# Designing a minibinder against a DUF3144 protein

The target is the DUF3144 domain-containing protein from Kistimonas scapharcae.

Target sequence: MKPLTDEEFFAIVNHLLAITYRYADTSEIALSTLGKAILTAAAHFNAHMVASNDEPSCTEQDEAIASLTEQYHQVLRARLDFYESHPPGEQRQP

Starting binder sequence: NSRLNPYELADLFLANYVPLLVKGDASPERVERMAKSVVKTVREAVVKPLTKKEIDELIEWTVERLEEYTAEERAKLAAAQ

Predicted structure:
Amino acid sequence: MKPLTDEEFFAIVNHLLAITYRYADTSEIALSTLGKAILTAAAHFNAHMVASNDEPSCTEQDEAIASLTEQYHQVLRARLDFYESHPPGEQRQP
Amino acid sequence: NSRLNPYELADLFLANYVPLLVKGDASPERVERMAKSVVKTVREAVVKPLTKKEIDELIEWTVERLEEYTAEERAKLAAAQ
Repeated sequence: MKPLTDEEFFAIVNHLLAITYRYADTSEIALSTLGKAILTAAAHFNAHMVASNDEPSCTEQDEAIASLTEQYHQVLRARLDFYESHPPGEQRQP
Repeated sequence: NSRLNPYELADLFLANYVPLLVKGDASPERVERMAKSVVKTVREAVVKPLTKKEIDELIEWTVERLEEYTAEERAKLAAAQ
């Protein structure tokens, strides 16, 4: 497997977001409910990856949880900081 | 509400590229490539297809936003030093 560039990585992130918003656009599901669904899906995916390693110990599971939780925390904080400077919803159609 | 218009979607997607432009190369060619990627993603997110005119206008808007946010973020970093 070749490594992804940061640009390629974020194109994947944006594609996943596009799927989410298209789903919201074709339904009456609240964005907060979709947010919970995405968070749950990420946890299931990462838990499956951890469980696919040779029978992880309780310590290995705890370390994975801590690492993934901190990663999520930092990404969320950084994006909220960005939106504090660049509030969403100020854009208008020309 | 659960729906975003194409400009709100572009704003959501372009935000992921701003840090890369801030810390790296922000050439017009790279910015335009990123803007086209953003708009391609908007086209995947919307149910109603965008017209060619709407696509071109959104690309231009996205370029301007990427440049604006990159400049603002670079200014913040410079002020923090």

All structures and binding outcomes here are computed predictions, and none has been measured in an experiment.

## 1. Leu4→Phe

What does Leu4→Phe do in the binder's opening loop? The variant ranks about level with the start, which remains the working design. Leucine touches target Tyr21, and the larger ring also reaches Ala24, Asp25 and Leu31, but the wider contact brings no clear benefit.

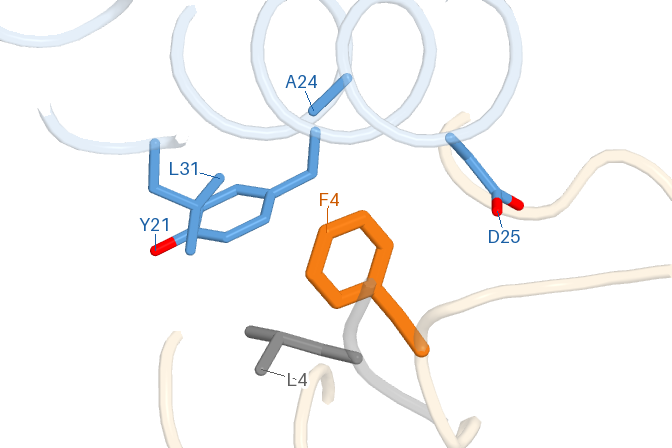
Leu4→Phe beside target Tyr21, Ala24, Asp25 and Leu31, with the old side chain gray, the new one orange and target residues blue. These views use one predicted model apiece and draw its polar contacts as dashes; only those that persist from model to model count as bonds in the text.

## 2. Val46→Ser

How does the polar change Val46→Ser fare in the loop after helix 2? The calculation has no real preference, and valine stays. Either residue bonds to target Arg22 through its backbone, which may explain the tolerance.

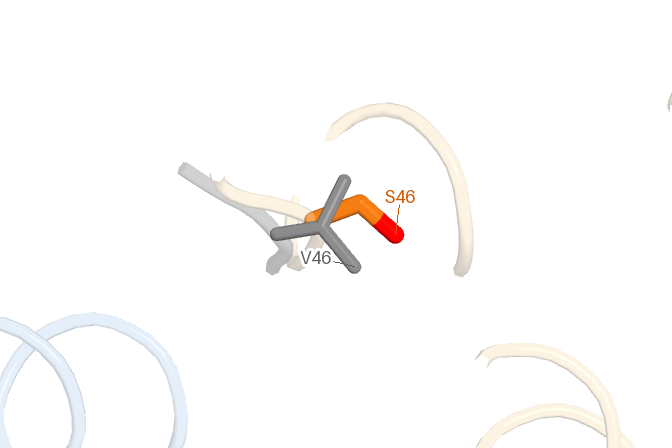
Val46→Ser, with no target residue near enough to be drawn.

## 3. Phe13→Met

What if Phe13→Met replaces a ring in helix 1 with a flexible chain? Predicted binding hardly moves, so phenylalanine remains. Methionine keeps the backbone hydrogen bond to target Asn14 and still lies against Asn14 and Ala18, though it loses Leu17.

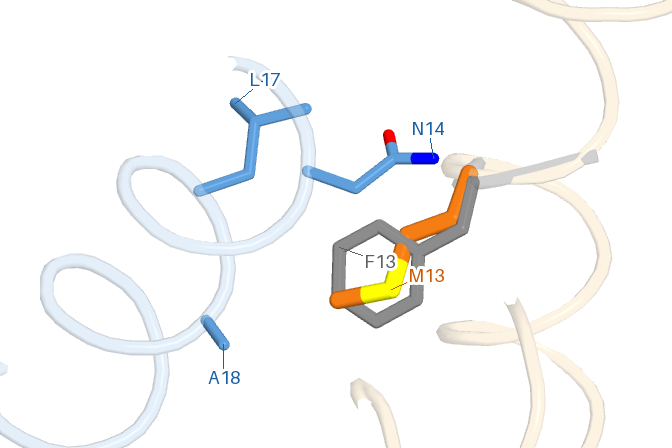
Phe13→Met beside target Asn14, Leu17 and Ala18.

## 4. Asp11→Asn/Ala15→Pro/Asn16→Asp

What comes of Asp11→Asn/Ala15→Pro/Asn16→Asp, all in helix 1? The ranking is about the same, and the set is not kept. Binder position 11 still touches target Gln91, while proline adds target Arg79 to alanine's contact with Phe82. Aspartate at 16 trades hydrogen bonds to target Asn14 and Arg79 for a salt bridge with Arg79. The changes could each be neutral, or they could cancel.

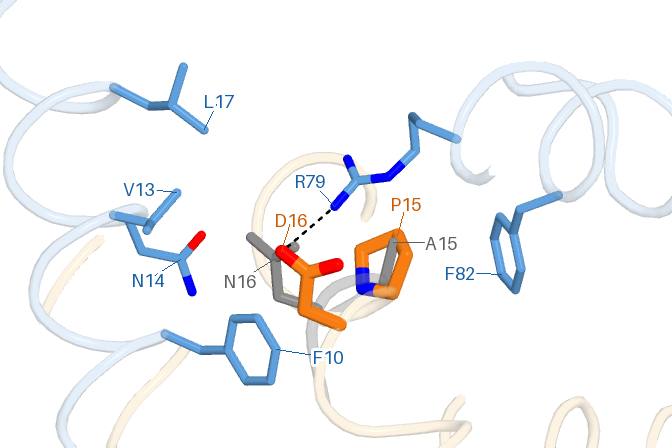
Ala15→Pro/Asn16→Asp among target Phe10, Asn14, Arg79 and Phe82.

## 5. Leu9→Val/Leu12→His/Glu73→Ala

Where does Leu9→Val/Leu12→His/Glu73→Ala land? It ranks lower and is dropped. In helix 1, valine keeps contact with target Tyr21, and histidine keeps Leu17 and Tyr21 while adding a hydrogen bond to the latter. In helix 3, alanine loses glutamate's hydrogen bond to target His86. That loss or the less hydrophobic helix 1 could be responsible.

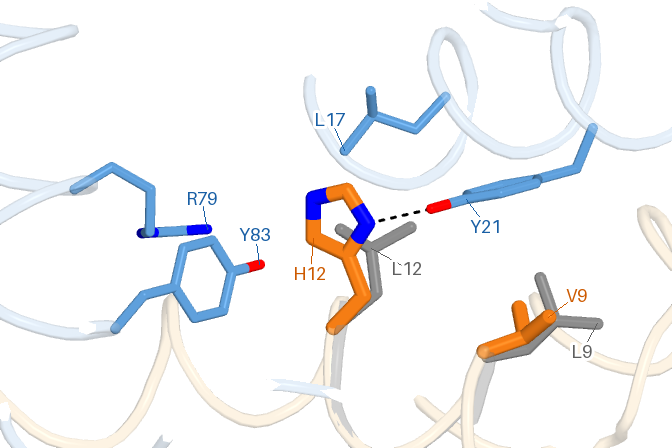
Leu9→Val/Leu12→His near target Leu17, Tyr21, Arg79 and Tyr83.

## 6. Val46→Glu/Glu72→Gln/Glu73→Ala

And Val46→Glu/Glu72→Gln/Glu73→Ala? The calculation disfavors it, so the working design stands. Binder position 46 retains its backbone bond to target Arg22. Glutamine at 72 still hydrogen-bonds to target His86 but no longer rests against it, and alanine at 73 loses its bond. Both variants carrying Glu73→Ala fall back, suggesting that this contact matters, though neither isolates it.

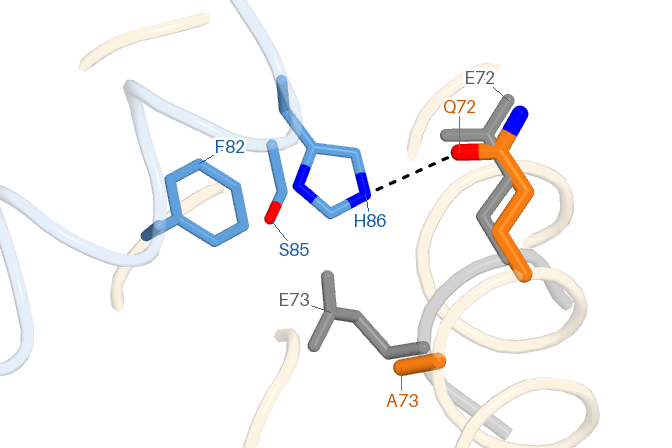
Glu72→Gln/Glu73→Ala beside target Phe82, Ser85 and His86.

## 7. Ala45→Leu

What happens when Ala45→Leu adds bulk to helix 2? The change is predicted to destabilize the complex and is discarded. Leucine reaches beyond target Ala18 to Tyr21 and Arg22. Meanwhile, binder Leu9 loses target Tyr21, and binder Asn16 and Val46 lose their bonds to target Arg79 and Arg22, respectively. The larger side chain probably shifts how the binder sits.

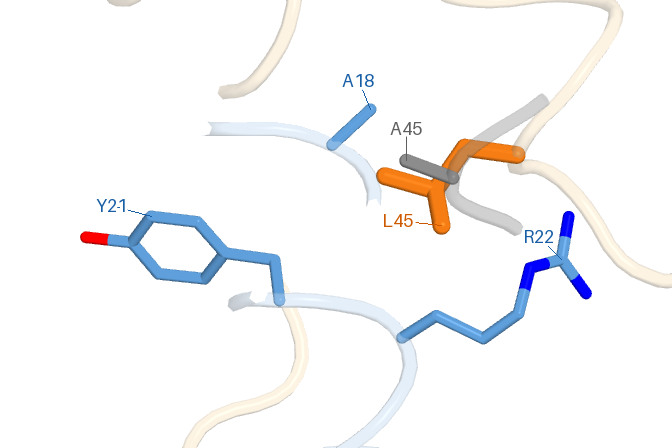
Ala45→Leu beside target Ala18, Tyr21 and Arg22.

## 8. Asp11→Asn

What does Asp11→Asn do alone? This variant is more likely to bind, by the model, and becomes the working design. Either residue touches target Gln91. Elsewhere, binder Arg3 gains a hydrogen bond to the backbone of target Ala24, and binder Tyr17 meets target Phe10. Those gains also appear in the neutral first variant, so contacts alone do not explain the result. Removing the negative charge may be what helps.

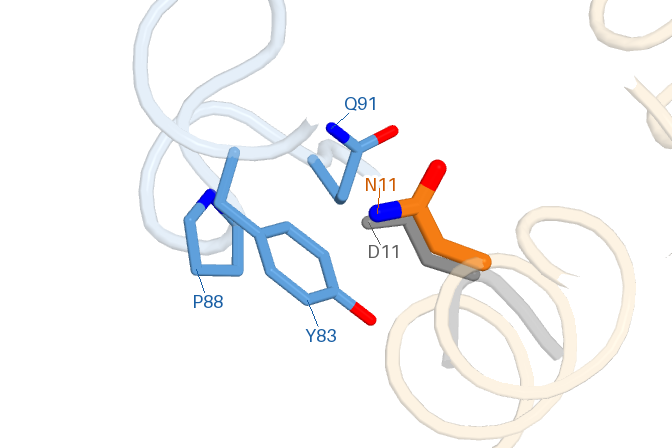
Asp11→Asn near target Tyr83, Pro88 and Gln91.

## 9. Ala15→Pro

With Asn11 in the binder, how does Ala15→Pro fare? It ranks lower, and alanine stays. Proline preserves the contact with target Phe82, but binder Tyr17 loses target Phe10. Binder Trp61 gains a bond to the backbone of target Arg92, while binder Arg65 comes near that residue's like charge. Repulsion may contribute, as may proline's inability to donate a helical hydrogen bond.

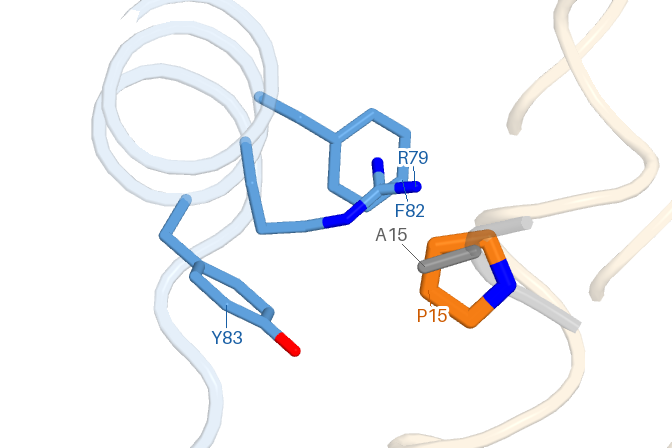
Ala15→Pro beside target Arg79, Phe82 and Tyr83.

## 10. Phe13→Met

What does Phe13→Met do on this working design? The calculation rates the two about equally, and nothing is carried forward. Methionine again holds target Asn14 and Ala18 and gives up Leu17, a contact that appears dispensable.

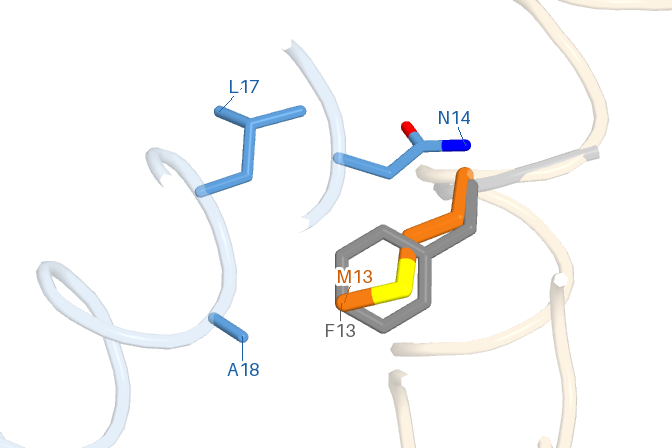
Phe13→Met with target Asn14, Leu17 and Ala18.

## 11. Asn5→Asp

What if Asn5→Asp puts a charge in the opening loop? By the model, the variant is less likely to bind, so asparagine remains. Aspartate hydrogen-bonds to target Gln93, which asparagine only grazes, and binder Tyr17 and Val47 gain contacts with target Glu7 and Asp25. These gains leave the decline unexplained.

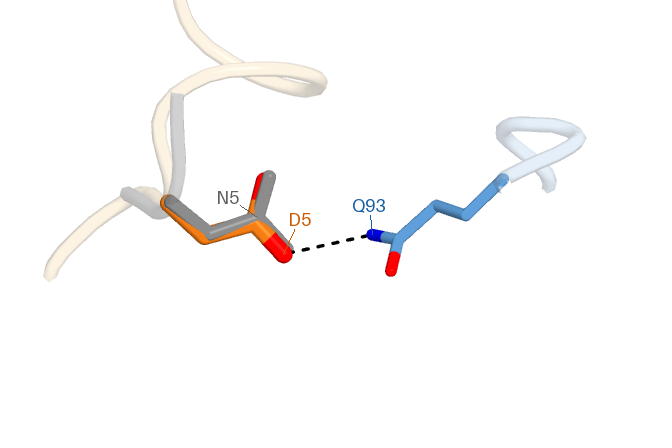
Asn5→Asp beside target Gln93.

## 12. Asn1→Lys/Asn11→His/Asn16→Tyr

How does Asn1→Lys/Asn11→His/Asn16→Tyr compare? It is disfavored by the calculation and set aside. Lysine at the binder's tip forms a salt bridge with target Glu90, where asparagine only brushes Asp25. Histidine extends from target Gln91 to Tyr83, Pro88 and the backbone of His86. Tyrosine lies against target Phe10, Val13 and Arg79 but forfeits the hydrogen bonds to Asn14 and Arg79. Binder Arg3 also loses its bonds to target Ala24 and Asp25. The lost bonds may outweigh the gains, but no single change can be blamed.

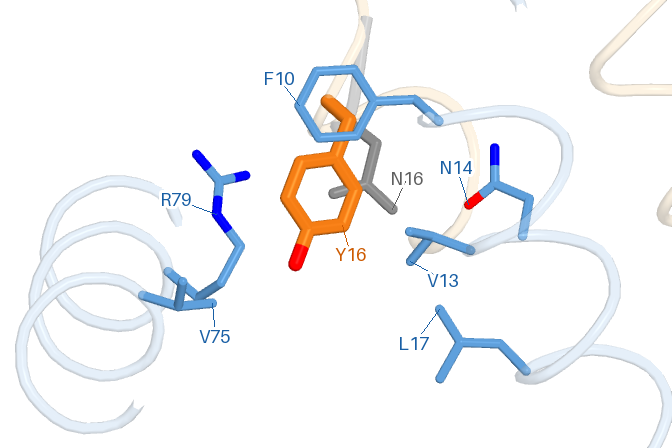
Asn16→Tyr among target Phe10, Val13, Asn14, Leu17, Val75 and Arg79.

## 13. Asn16→Asp

What about Asn16→Asp alone, which keeps the shape and adds a charge? It is predicted to destabilize the complex and is not adopted. Aspartate stays against target Phe10 and forms a salt bridge with Arg79, but loses the hydrogen bond to Asn14. An amide can both donate and accept hydrogen bonds, which may suit this site.

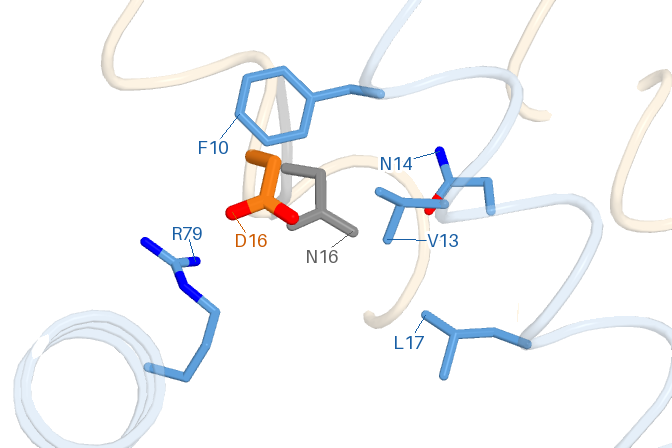
Asn16→Asp among target Phe10, Val13, Asn14, Leu17 and Arg79.

## 14. Leu4→Phe/Tyr7→His/Glu8→Leu

What follows from Leu4→Phe/Tyr7→His/Glu8→Leu? The variant ranks higher, and all three changes enter the working design. Phenylalanine again spreads from target Tyr21 to Ala24, Asp25 and Leu31. In helix 1, histidine gives up tyrosine's contacts with target Gln93 and Pro94, and leucine settles on target Pro88, where glutamate only skims Gln91. Binder Leu12 trades target Leu17 for Tyr83 and Pro88, while binder Asn11 and Trp61 release target Gln91.

Hydrophobic contact around target Pro88 may be worth more than contact farther along the tail. Leu4→Phe alone is neutral on the starting design, but each change's share here is unknown.

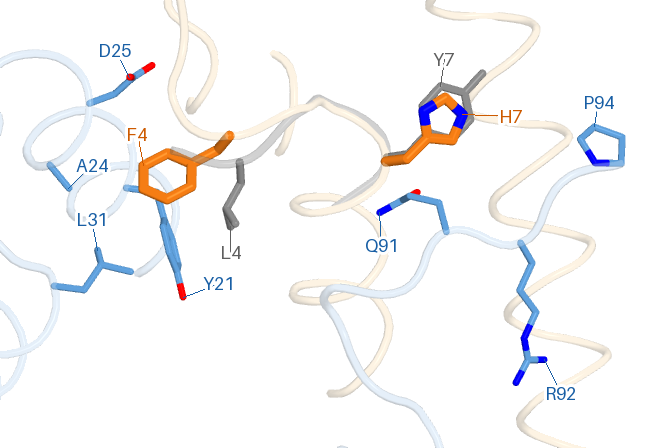
Leu4→Phe/Tyr7→His with target Tyr21, Ala24, Asp25, Leu31, Gln91, Arg92 and Pro94.

## 15. Thr41→Ser

What does removing a methyl group from helix 2 with Thr41→Ser do? It is predicted to stabilize the complex and is carried forward. Both residues touch target Asn14. Binder Val47 gains a backbone hydrogen bond to target Asp25, while binder Leu12 loses target Tyr83 and Pro88. The smaller side chain may let the helix seat differently, though the local contact does not show why it helps.

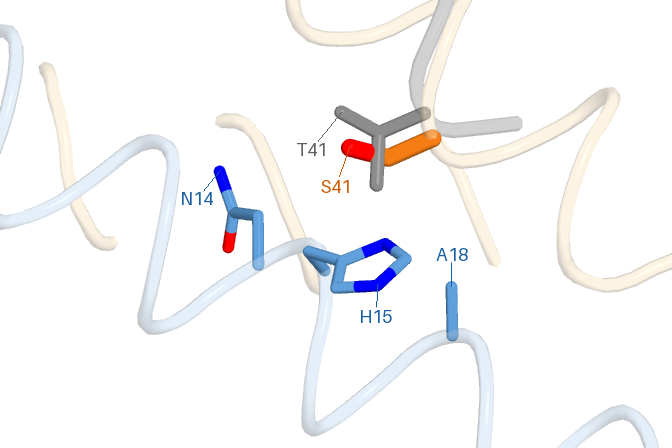
Thr41→Ser beside target Asn14, His15 and Ala18.

## 16. Asn16→Asp

How does Asn16→Asp fare in these surroundings? It now ranks about level, and asparagine stays. The salt bridge with target Arg79 again replaces the hydrogen bonds to Asn14 and Arg79. New contacts, such as binder Phe13 with target Tyr21, may compensate, so the cost seems to depend on the rest of the binder.

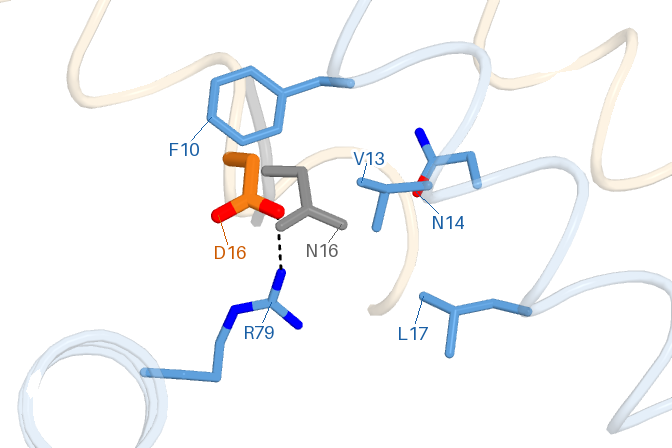
Asn16→Asp with target Phe10, Val13, Asn14, Leu17 and Arg79.

## 17. Phe13→Met

And Phe13→Met, with Ser41 in the binder? By the model, it is about as likely to bind, so phenylalanine is retained. This time methionine matches the ring's contacts with target Asn14, Leu17 and Ala18. Either hydrophobic side chain appears to serve.

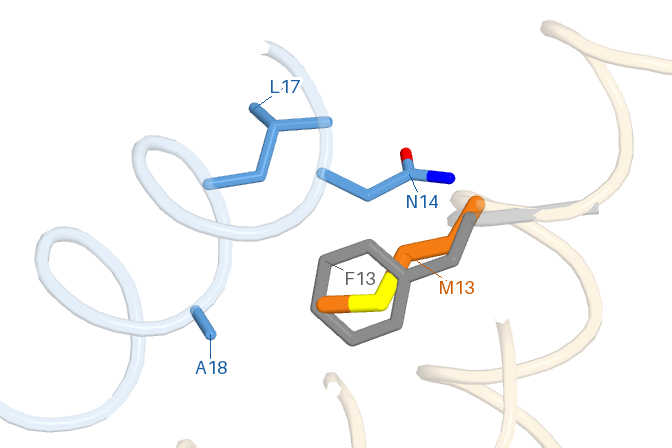
Phe13→Met near target Asn14, Leu17 and Ala18.

## 18. Asn16→Leu

What if Asn16→Leu swaps the amide for a hydrocarbon of similar size? The variant ranks far lower and is rejected. Leucine touches target Phe10, Val13 and Arg79, but its side chain cannot hydrogen-bond to Asn14 or Arg79. Binder Ala15 gains a backbone bond to target Arg79, apparently too little to compensate. Covering polar groups without offering them a partner is the likely cost.

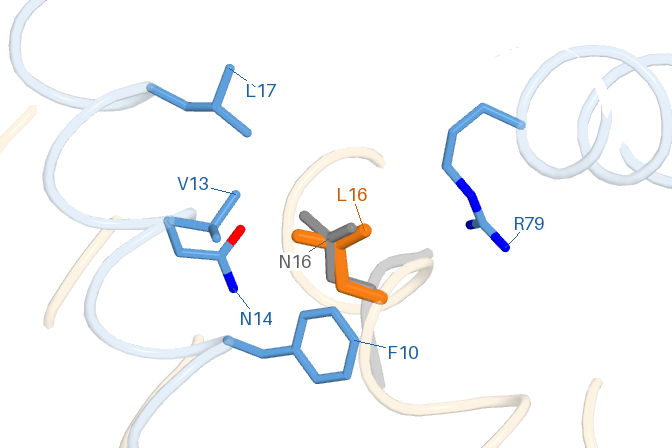
Asn16→Leu among target Phe10, Val13, Asn14, Leu17 and Arg79.

## The final design and what the target wants

The best design is variant 15, which carries Leu4→Phe/Tyr7→His/Glu8→Leu/Asp11→Asn/Thr41→Ser. It ranks far higher than the start, and its interface is predicted with confidence.

Final binder sequence: NSRFNPHLLANLFLANYVPLLVKGDASPERVERMAKSVVKSVREAVVKPLTKKEIDELIEWTVERLEEYTAEERAKLAAAQ

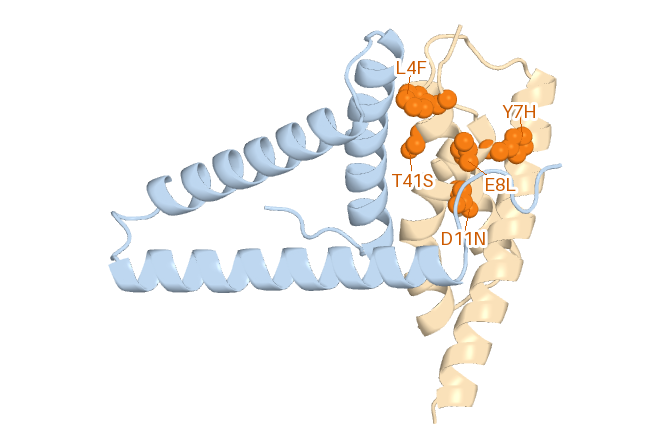
The whole final complex, with the target pale blue, the binder pale orange and side chains that differ from the start as orange spheres.

The predictions favor a largely hydrophobic face on helix 1 around a polar anchor. Binder Leu9, Leu12 and Phe13 cover target Leu17, Ala18 and Tyr21; binder Ala15 and Val18 meet target Phe82; and binder Tyr17 and Leu20 meet target Phe10. Among them, binder Asn16 hydrogen-bonds to target Asn14 and Arg79. Aspartate at best matches it and leucine is strongly disfavored, whereas binder position 13 accepts phenylalanine or methionine.

Around this core, the predictions favor neutral asparagine at binder position 11, small residues at 41 and 45 facing target Asn14 and Ala18, and binder Phe4, His7 and Leu8 as a set. They also seem to favor keeping the helix 3 glutamates beside target His86, though that evidence comes from combined changes. They disfavor proline at binder position 15, aspartate at 5 and leucine at 45, and they repeatedly penalize variants that gain contact at the expense of existing hydrogen bonds.